# Shaping a minibinder for an archaeal Hsp20 protein

The target is an Hsp20/alpha crystallin family protein from Thermoproteota, and the sequence used here may be just one domain of it. The binding site spans a helical region, several beta strands and the loops around them.

Target sequence: MGYDEISEMLRRFRREFKELEDYIMKTLRDEVYRLYEDLASIERMFRPMWHHEGYLEPLYSVKDLGDRIVVYIDLPYAEEGSIDVKFVDNKMIIKARLKDQLSYSGWGTRFERMTFNEYRTVIDLPIVVDPNKIRIRSRKGLVEITIFK

The starting minibinder, 66 residues long: MKKERKIKRFPEFEIRGKDRNGEPIDAVILVAFDEDGEPFYAGRAENPKSKELARKVAKILIKKLR

Folding the sequences together gives this model.
């Protein structure tokens, strides 16, 4: 197998892999639009550029159920004993350590080698929190915080 | 200290758009799997709506890319 044949095989594999990746991403975009009917547009959904400041921000949802606020915080890989939740006025401050230091490196990525040790975020709440009216439950990378009004 | 565990990025996403009122939707999502296939995900968003969308998208990505 000569140089030109090997080079063409590699180019063909890259093209076919890219086409599969594009199909998956298009399908995912359609699913997102179906989930959120009030979206007017989504642009550049699949042009990732990410930078972090030495810690990860967790993903979360805040739901107002009338008589209470429920906050769901996703903390995959968090060490359960390290999850720290504090309240100041209408803010919830979340910190947690990762069970292991995570490092990232990969082919063709814009990310250089990156390492992560902890989560940090501040969540704005629609009420001032009474610390005596809080229920916290955690399990398997999820923290559920209920704040009674 | 603790062992370093490598994560394999696949995929990473930026969501940019607008809702019906013209308000921005903007988030950056990291989804990855470690060497054992255990999922890891996190992200940043400009506002609560974008954060909730990012959370739901991350979970869809985990299911589709596992």
């Amino acid at each position: 197998m000569g140089y030109d044949e090997i080079s063409e095989m590699l180019r063909r594999f890259r093209r076919e892999f890219k086409e599969l990746e594009d199909y998956i991403m298009k399908t995912l975009r359609d699913e997102v639009y179906r989930l959120y009917e009030d979206l007017a547009s989504i642009e550049r959904m699949f042009r990732p550029m990410w930078h972090h400041e030495g810690y990860l921000e967790p993903l979360y949802s805040v739901k107002d159920l009338g008589d209470r606020i429920v906050v769901y915080i996703d903390l995959p890989y968090a060490e359960e004993g390290s999850i720290d939740v504090k309240f100041v006025d209408n803010k919830m401050i979340i910190k947690a350590r990762l069970k292991d230091q995570l490092s990232y490196s990969g082919w063709g990525t814009r990310f250089e080698r990156m390492t992560f040790n902890e989560y940090r975020t501040v969540i704005d709440l629609p009420i001032v929190v009474d610390p005596n009216k809080i229920r916290i439950r955690s399990r398997k990378g999820l923290v559920e915080i209920t704040i009674f009004k | 200290m603790k062992k370093e565990r490598k994560i394999k990025r696949f995929p990473e996403f930026e969501i940019r758009g607008k809702d019906r009122n013209g308000e921005p939707i903007d988030a950056v999502i990291l989804v990855a799997f470690d060497e054992d296939g255990e999922p890891f995900y996190a992200g940043r968003a400009e506002n609560p709506k974008s954060k909730e969308l990012a959370r739901k998208v991350a979970k869809i990505l985990i299911k589709k890319l596992r």

All structures and binding outcomes here come from computer prediction, and none has been measured. Each mutant is built on the current lead, initially the starting design, and its replacements are kept only if it outperforms that lead. Replacements are always in the binder.

## Strands and loops along the interface

With Tyr41Phe, the interface is predicted to be far less stable. Tyr41, on the binder's fourth strand, rests against target Leu59, Asp74 and Pro76 and hydrogen-bonds to Asp74. Phenylalanine lacks only the hydroxyl, yet the mutant has no reliable bound position, which suggests that this bond matters.

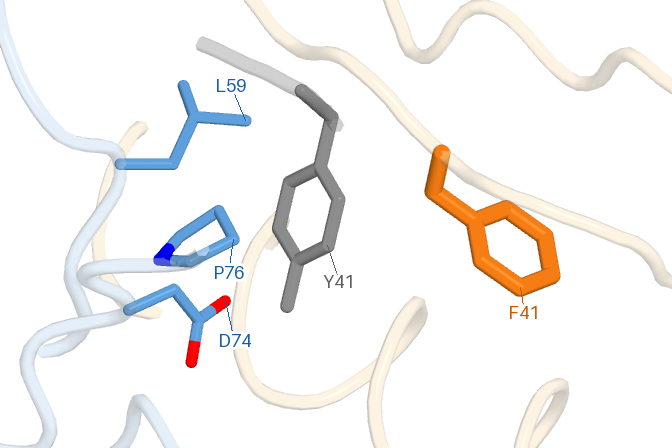
Tyr41Phe beside target Leu59, Asp74 and Pro76, with the old side chain gray, the new one orange and target residues blue. Each close-up shows one of several predicted models, with close polar atoms joined by dashes; the text counts only contacts that most of the models share.

Set against the current lead, Lys18Leu is predicted to bind far worse. Lys18, on the second strand, makes backbone hydrogen bonds with target Ala40 and Ser41. Leucine could make those too, so the contacts don't explain the loss.

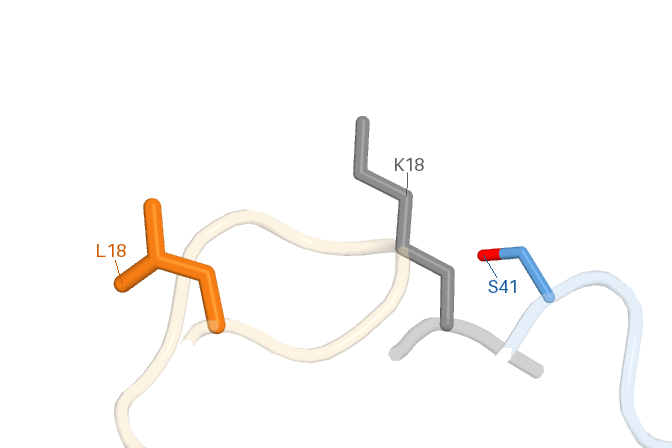
Lys18Leu next to target Ser41.

For modelled binding, Ile7His is highly detrimental. This loop isoleucine nestles against target Leu102 and Tyr104 while its backbone pairs with Ser103. The more polar histidine probably suits that greasy patch poorly.

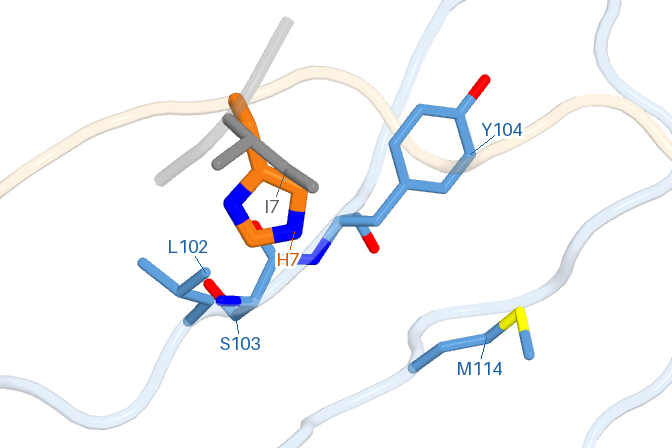
Ile7His among target Leu102, Ser103, Tyr104 and Met114.

After Glu12Arg, Lys18Gln, Ala42Ile and Lys51Glu, the interface is expected to be much less stable. Lys51, on the binder's helix, forms a salt bridge with target Glu57, so a glutamate there may be repelled. Isoleucine may also crowd target Leu56, which Ala42 touches, but the effects can't be separated.

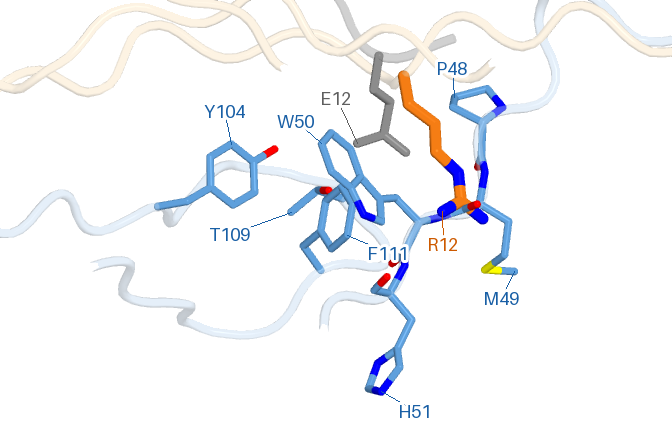
Glu12Arg near target Pro48, Met49, Trp50 and Tyr104.

The Tyr41Leu mutant is judged far worse than the current lead in predicted binding. Leucine gives up both the aromatic ring and the hydrogen bond to target Asp74, so hydrophobicity alone seems insufficient here.

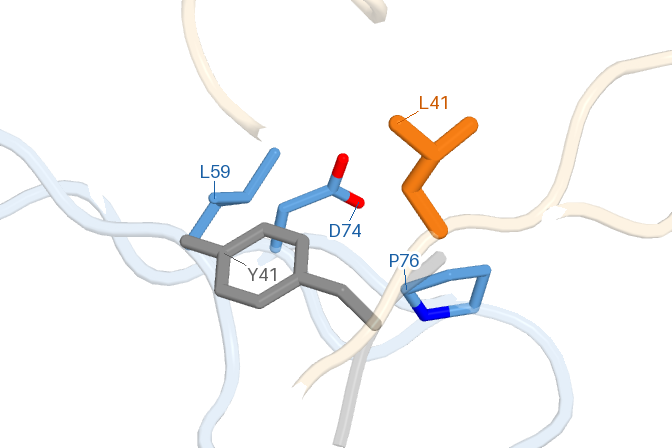
Tyr41Leu with target Leu59, Asp74 and Pro76.

Pairing Lys6Glu with Arg44Tyr is very harmful to computed binding. Lys6 only grazes target Ser103, whereas Arg44, on the fourth strand, forms a salt bridge with target Glu57. Losing that charge pair is a plausible contributor.

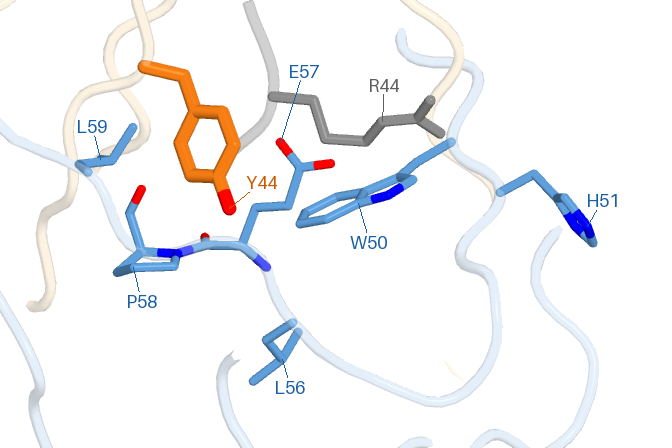
Arg44Tyr near target Trp50, Leu56 and Glu57.

Lys6Arg, Val28Thr, Glu38Lys and Ala42Trp together give a less stable modelled interface. On the fourth strand, Glu38 lies against target Tyr77 and Ala42 against target Leu56. Tryptophan may be too large for the alanine's place, though the complex is too uncertain to tell.

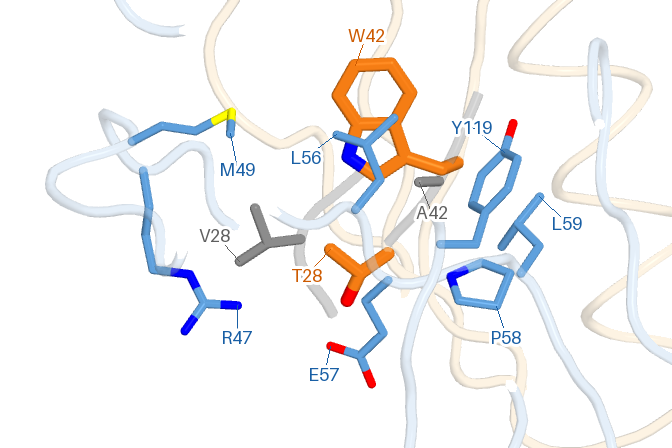
Ala42Trp and Val28Thr with target Met49, Leu56 and Glu57.

Compared with the current lead, Glu4Lys is expected to bind far worse. Glu4, on the first strand, hydrogen-bonds to target Ser103 and forms a salt bridge with target Arg113. Reversing its charge probably turns that attraction into repulsion.

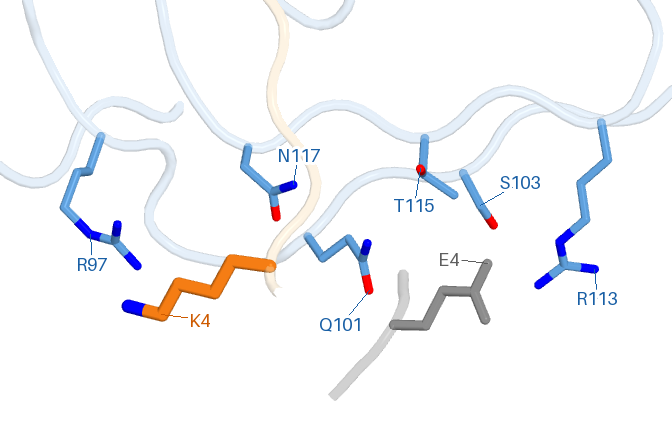
Glu4Lys beside target Ser103 and Arg113.

As far as predicted binding goes, combining Arg20Lys, Val31Ile, Phe40Ala and Ile60Glu is strongly detrimental. Phe40 covers target Leu56 and Leu102, which alanine can hardly do. On the helix, Ile60 meets target Leu28 and Glu31, an unwelcoming spot for a negative charge. Either change could contribute.

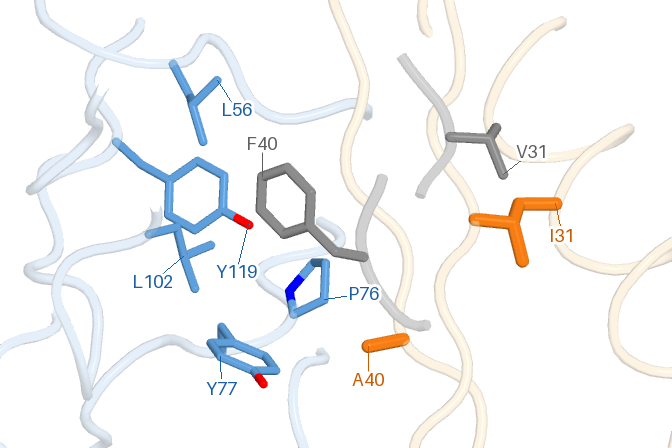
Phe40Ala and Val31Ile with target Leu56, Pro76 and Leu102.

## The binder's helix and the sheet beside it

With Val28Lys and Lys51Met, the interface is predicted to be far more stable. Val28, on the third strand, hardly reaches target Met49, while the longer lysine lies against both Met49 and Trp50. On the helix, Met51 keeps contact with target Leu59 and Tyr60 but gives up the salt bridge to Glu57 and a hydrogen bond to the Pro58 backbone.

Elsewhere, binder Phe10 gains contact with target Tyr104, and binder Lys59 loses its salt bridge to target Asp74. Better nonpolar packing may outweigh the lost polar bonds, although neither replacement can be credited alone. Both are carried forward, and this mutant becomes the current lead.

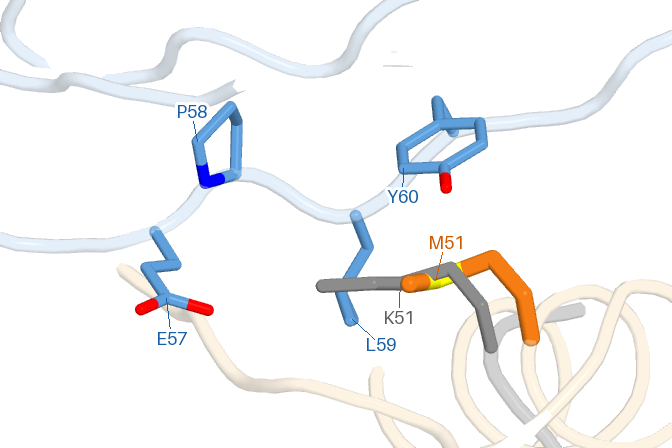
Lys51Met beside target Glu57, Pro58, Leu59 and Tyr60.

The mutant with Arg44Lys and Lys49Met is computed to bind worse than the current lead. Lys44 preserves the salt bridge to target Glu57 but loses arginine's contact with target Trp50. Binder position 49 touches target Tyr36 either way, so the contacts leave the cause unsettled.

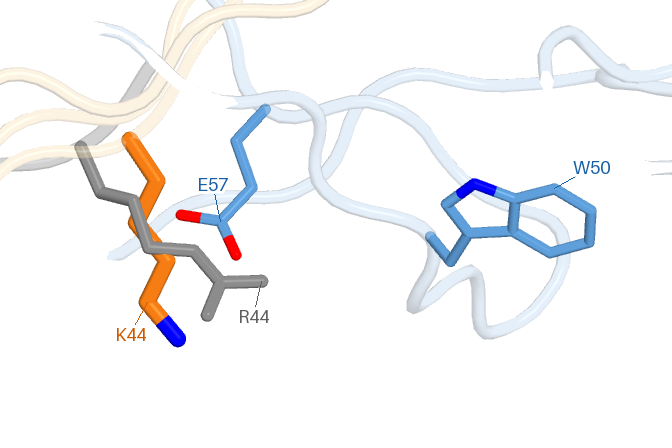
Arg44Lys with target Trp50 and Glu57.

Made on the current lead, Tyr41Leu is highly detrimental to predicted binding. The hydrogen bond to target Asp74 is again impossible, and no dependable binding mode emerges. The gains elsewhere apparently can't make up for the tyrosine.

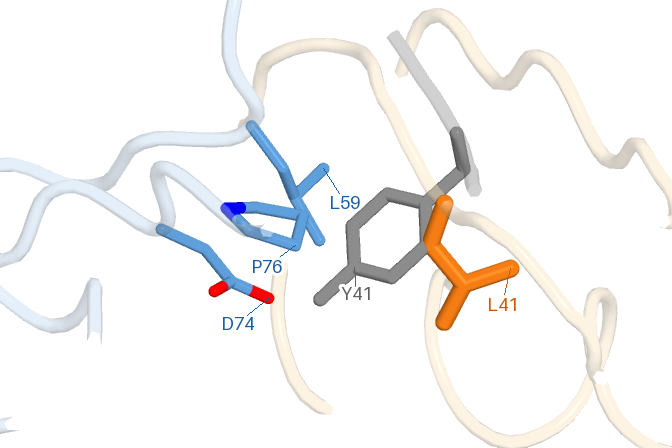
Tyr41Leu facing target Leu59, Asp74 and Pro76.

After Ala54Val, the modelled interface is less stable. Either side chain at this helix position only brushes target Leu59, but binder Tyr41 loses its hydrogen bond to target Asp74. The branched valine may nudge the local packing out of alignment.

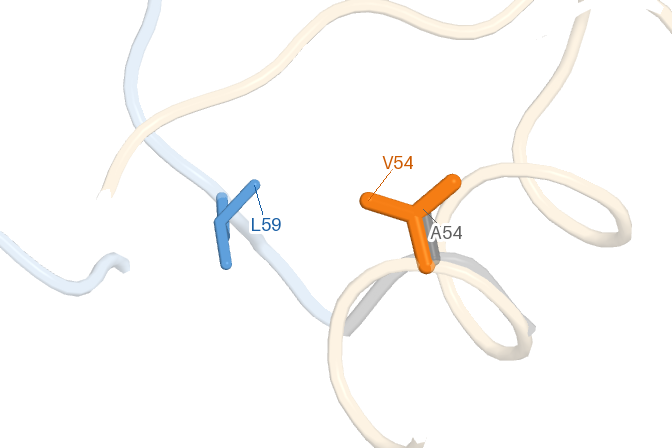
Ala54Val next to target Leu59.

## The N-terminal strand and its surroundings

Against the current lead, Arg5Lys is predicted to bind better. Lysine keeps the salt bridge to target Asp100 and the backbone bonds to Gln101 and Ser103, while shedding arginine's contacts with target Tyr77. On the binder's helix, Leu53 now meets target Val32 and Ala54 settles against target Leu59. The slimmer side chain may let the binder seat itself better, and it joins the current lead.

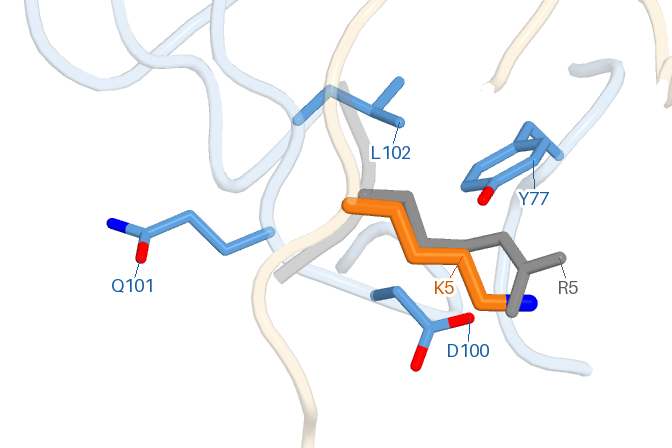
Arg5Lys with target Tyr77, Asp100, Gln101 and Leu102.

Together, Lys5Ile, Glu12Asp, Gly17Ser and Lys49Tyr are very damaging to computed binding. They remove the salt bridges from Lys5 to target Asp100 and from Lys49 to target Asp38. They also shorten Glu12, which lies along target Arg47, Pro48 and Met49. Any of these losses could matter.

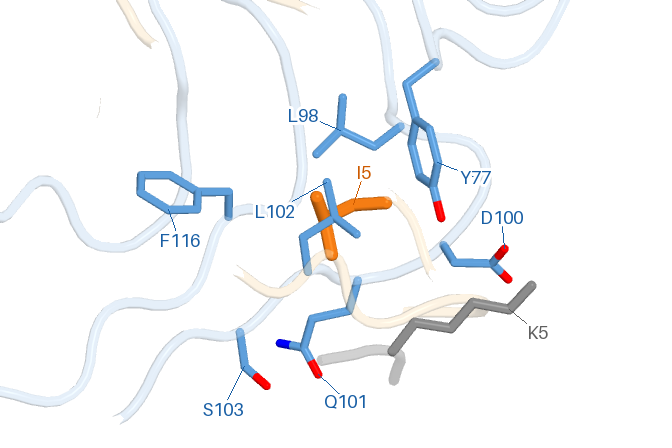
Lys5Ile near target Tyr77, Asp100 and Leu102.

With Lys2Phe, Ile25Val, Ile29Pro and Lys56Leu, the interface is expected to be far less stable. Ile25 touches target Leu39, and Lys56 touches target Leu35 and Tyr36. Ile29 scarcely meets the target, but proline lacks a backbone NH and could disrupt the binder's third strand.

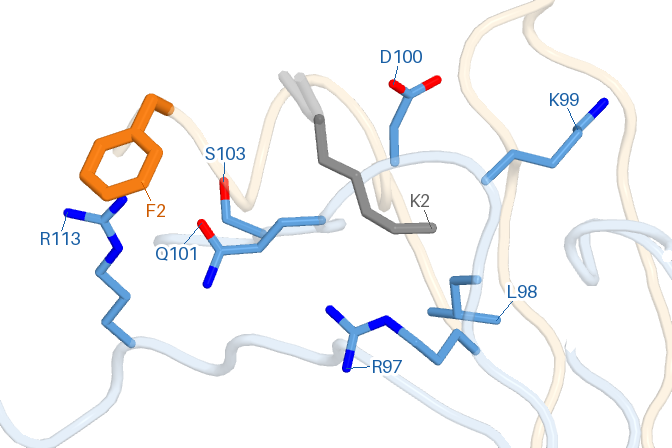
Lys2Phe beside target Arg97, Leu98 and Lys99.

The mutant carrying Lys3Glu, Glu4Asp, Ala54Leu and Val57Ala falls far below the current lead in predicted binding. Aspartate may be too short to reach target Arg113 as Glu4 does. On the helix, leucine adds bulk beside target Leu59, while alanine trims a side chain touching target Leu28. No single cause stands out.

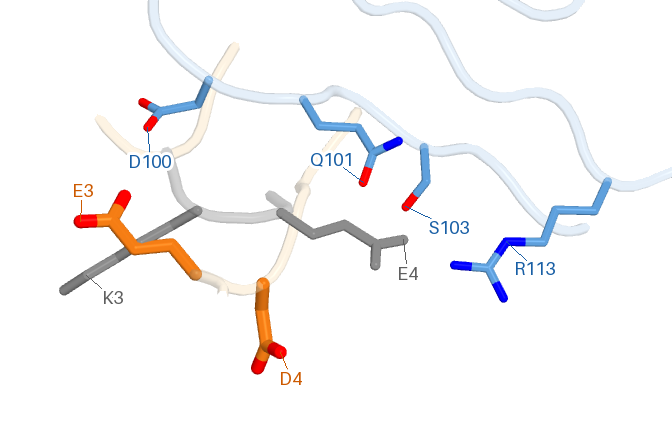
Glu4Asp and Lys3Glu with target Gln101, Ser103 and Arg113.

## Facing the target's helical region

For modelled binding, the combination of Asp26Leu, Arg44Lys, Glu46Leu and Pro48Glu is beneficial. Asp26, on the third strand, has no lasting partner, whereas leucine meets the hydrophobic target residues Met45 and Phe46. Lys44 keeps the salt bridge to target Glu57, trades a hydrogen bond to target His52 for one to the Arg47 backbone, and touches target Met49. Binder Leu46 and Glu48 make little or no contact.

The binder also shifts, bringing its Phe10 and Glu12 to target Trp50 and giving up backbone bonds to target Ala40 and Glu43. The new hydrophobic contact is an appealing explanation, but it isn't tested alone. Arg44Lys also appears in an earlier, poorer mutant, so its own effect is unclear. All four replacements enter the current lead.

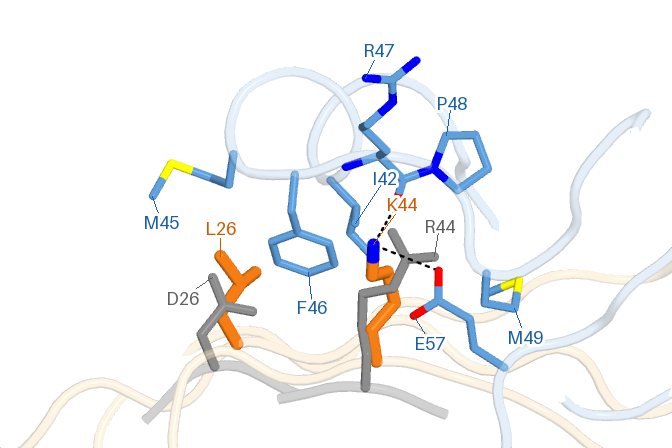
Arg44Lys and Asp26Leu with target Met45, Phe46, Arg47, Met49 and Glu57.

After Glu14Ala, Gly17Val, Ile60Met and Leu61Phe, the predicted interface is less stable. Ala14 loses glutamate's contact with target Ile42, and binder position 17 still has no stable partner. On the helix, Met60 lets go of target Tyr23 and Leu28, while Phe61 keeps target Ile24 but loses Leu20. Thinner packing across this region probably contributes.

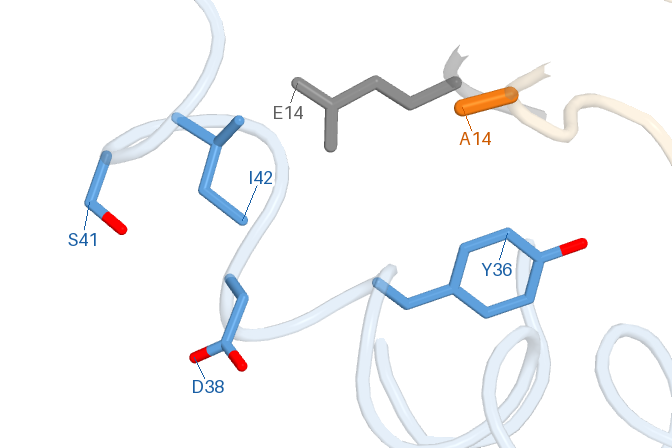
Glu14Ala near target Tyr36, Asp38, Ser41 and Ile42.

## What this target wants from a binder

The best design overall carries Arg5Lys, Asp26Leu, Val28Lys, Arg44Lys, Glu46Leu, Pro48Glu and Lys51Met. It is predicted to bind far better than the starting design, with a confidently modelled interface.

Final sequence: MKKEKKIKRFPEFEIRGKDRNGEPILAKILVAFDEDGEPFYAGKALNEKSMELARKVAKILIKKLR

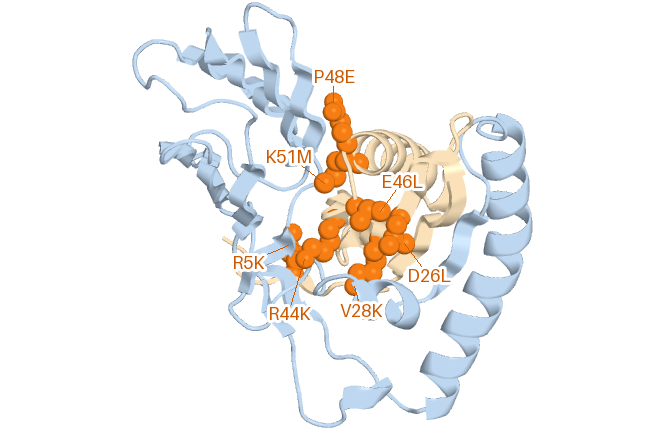
The final complex, with the target pale blue, the binder pale orange and side chains that differ from the start as orange spheres.

The clearest lessons come from single replacements. The predictions favor tyrosine at binder position 41 to hydrogen-bond with target Asp74, glutamate at 4 opposite target Arg113, and a hydrophobic isoleucine at 7 against target Leu102 and Tyr104. They prefer lysine to arginine at 5, beside target Asp100, and a small alanine at 54, beside target Leu59.

Combined replacements give more tentative advice. The favored designs cover the target's hydrophobic stretch around Met45, Phe46 and Met49 with leucine at binder position 26 and the long chain of lysine at 28, and place methionine at 51 against target Leu59 and Tyr60. They keep phenylalanine at 40, a positive charge at 44 for target Glu57, and branched aliphatic residues at 60 and 61 against the target's helical region.

The predictions argue against removing the Tyr41 hydroxyl, reversing the charge of Glu4, putting histidine at 7 or enlarging Ala54. They also disfavor leucine at binder position 18, for reasons the contacts don't reveal.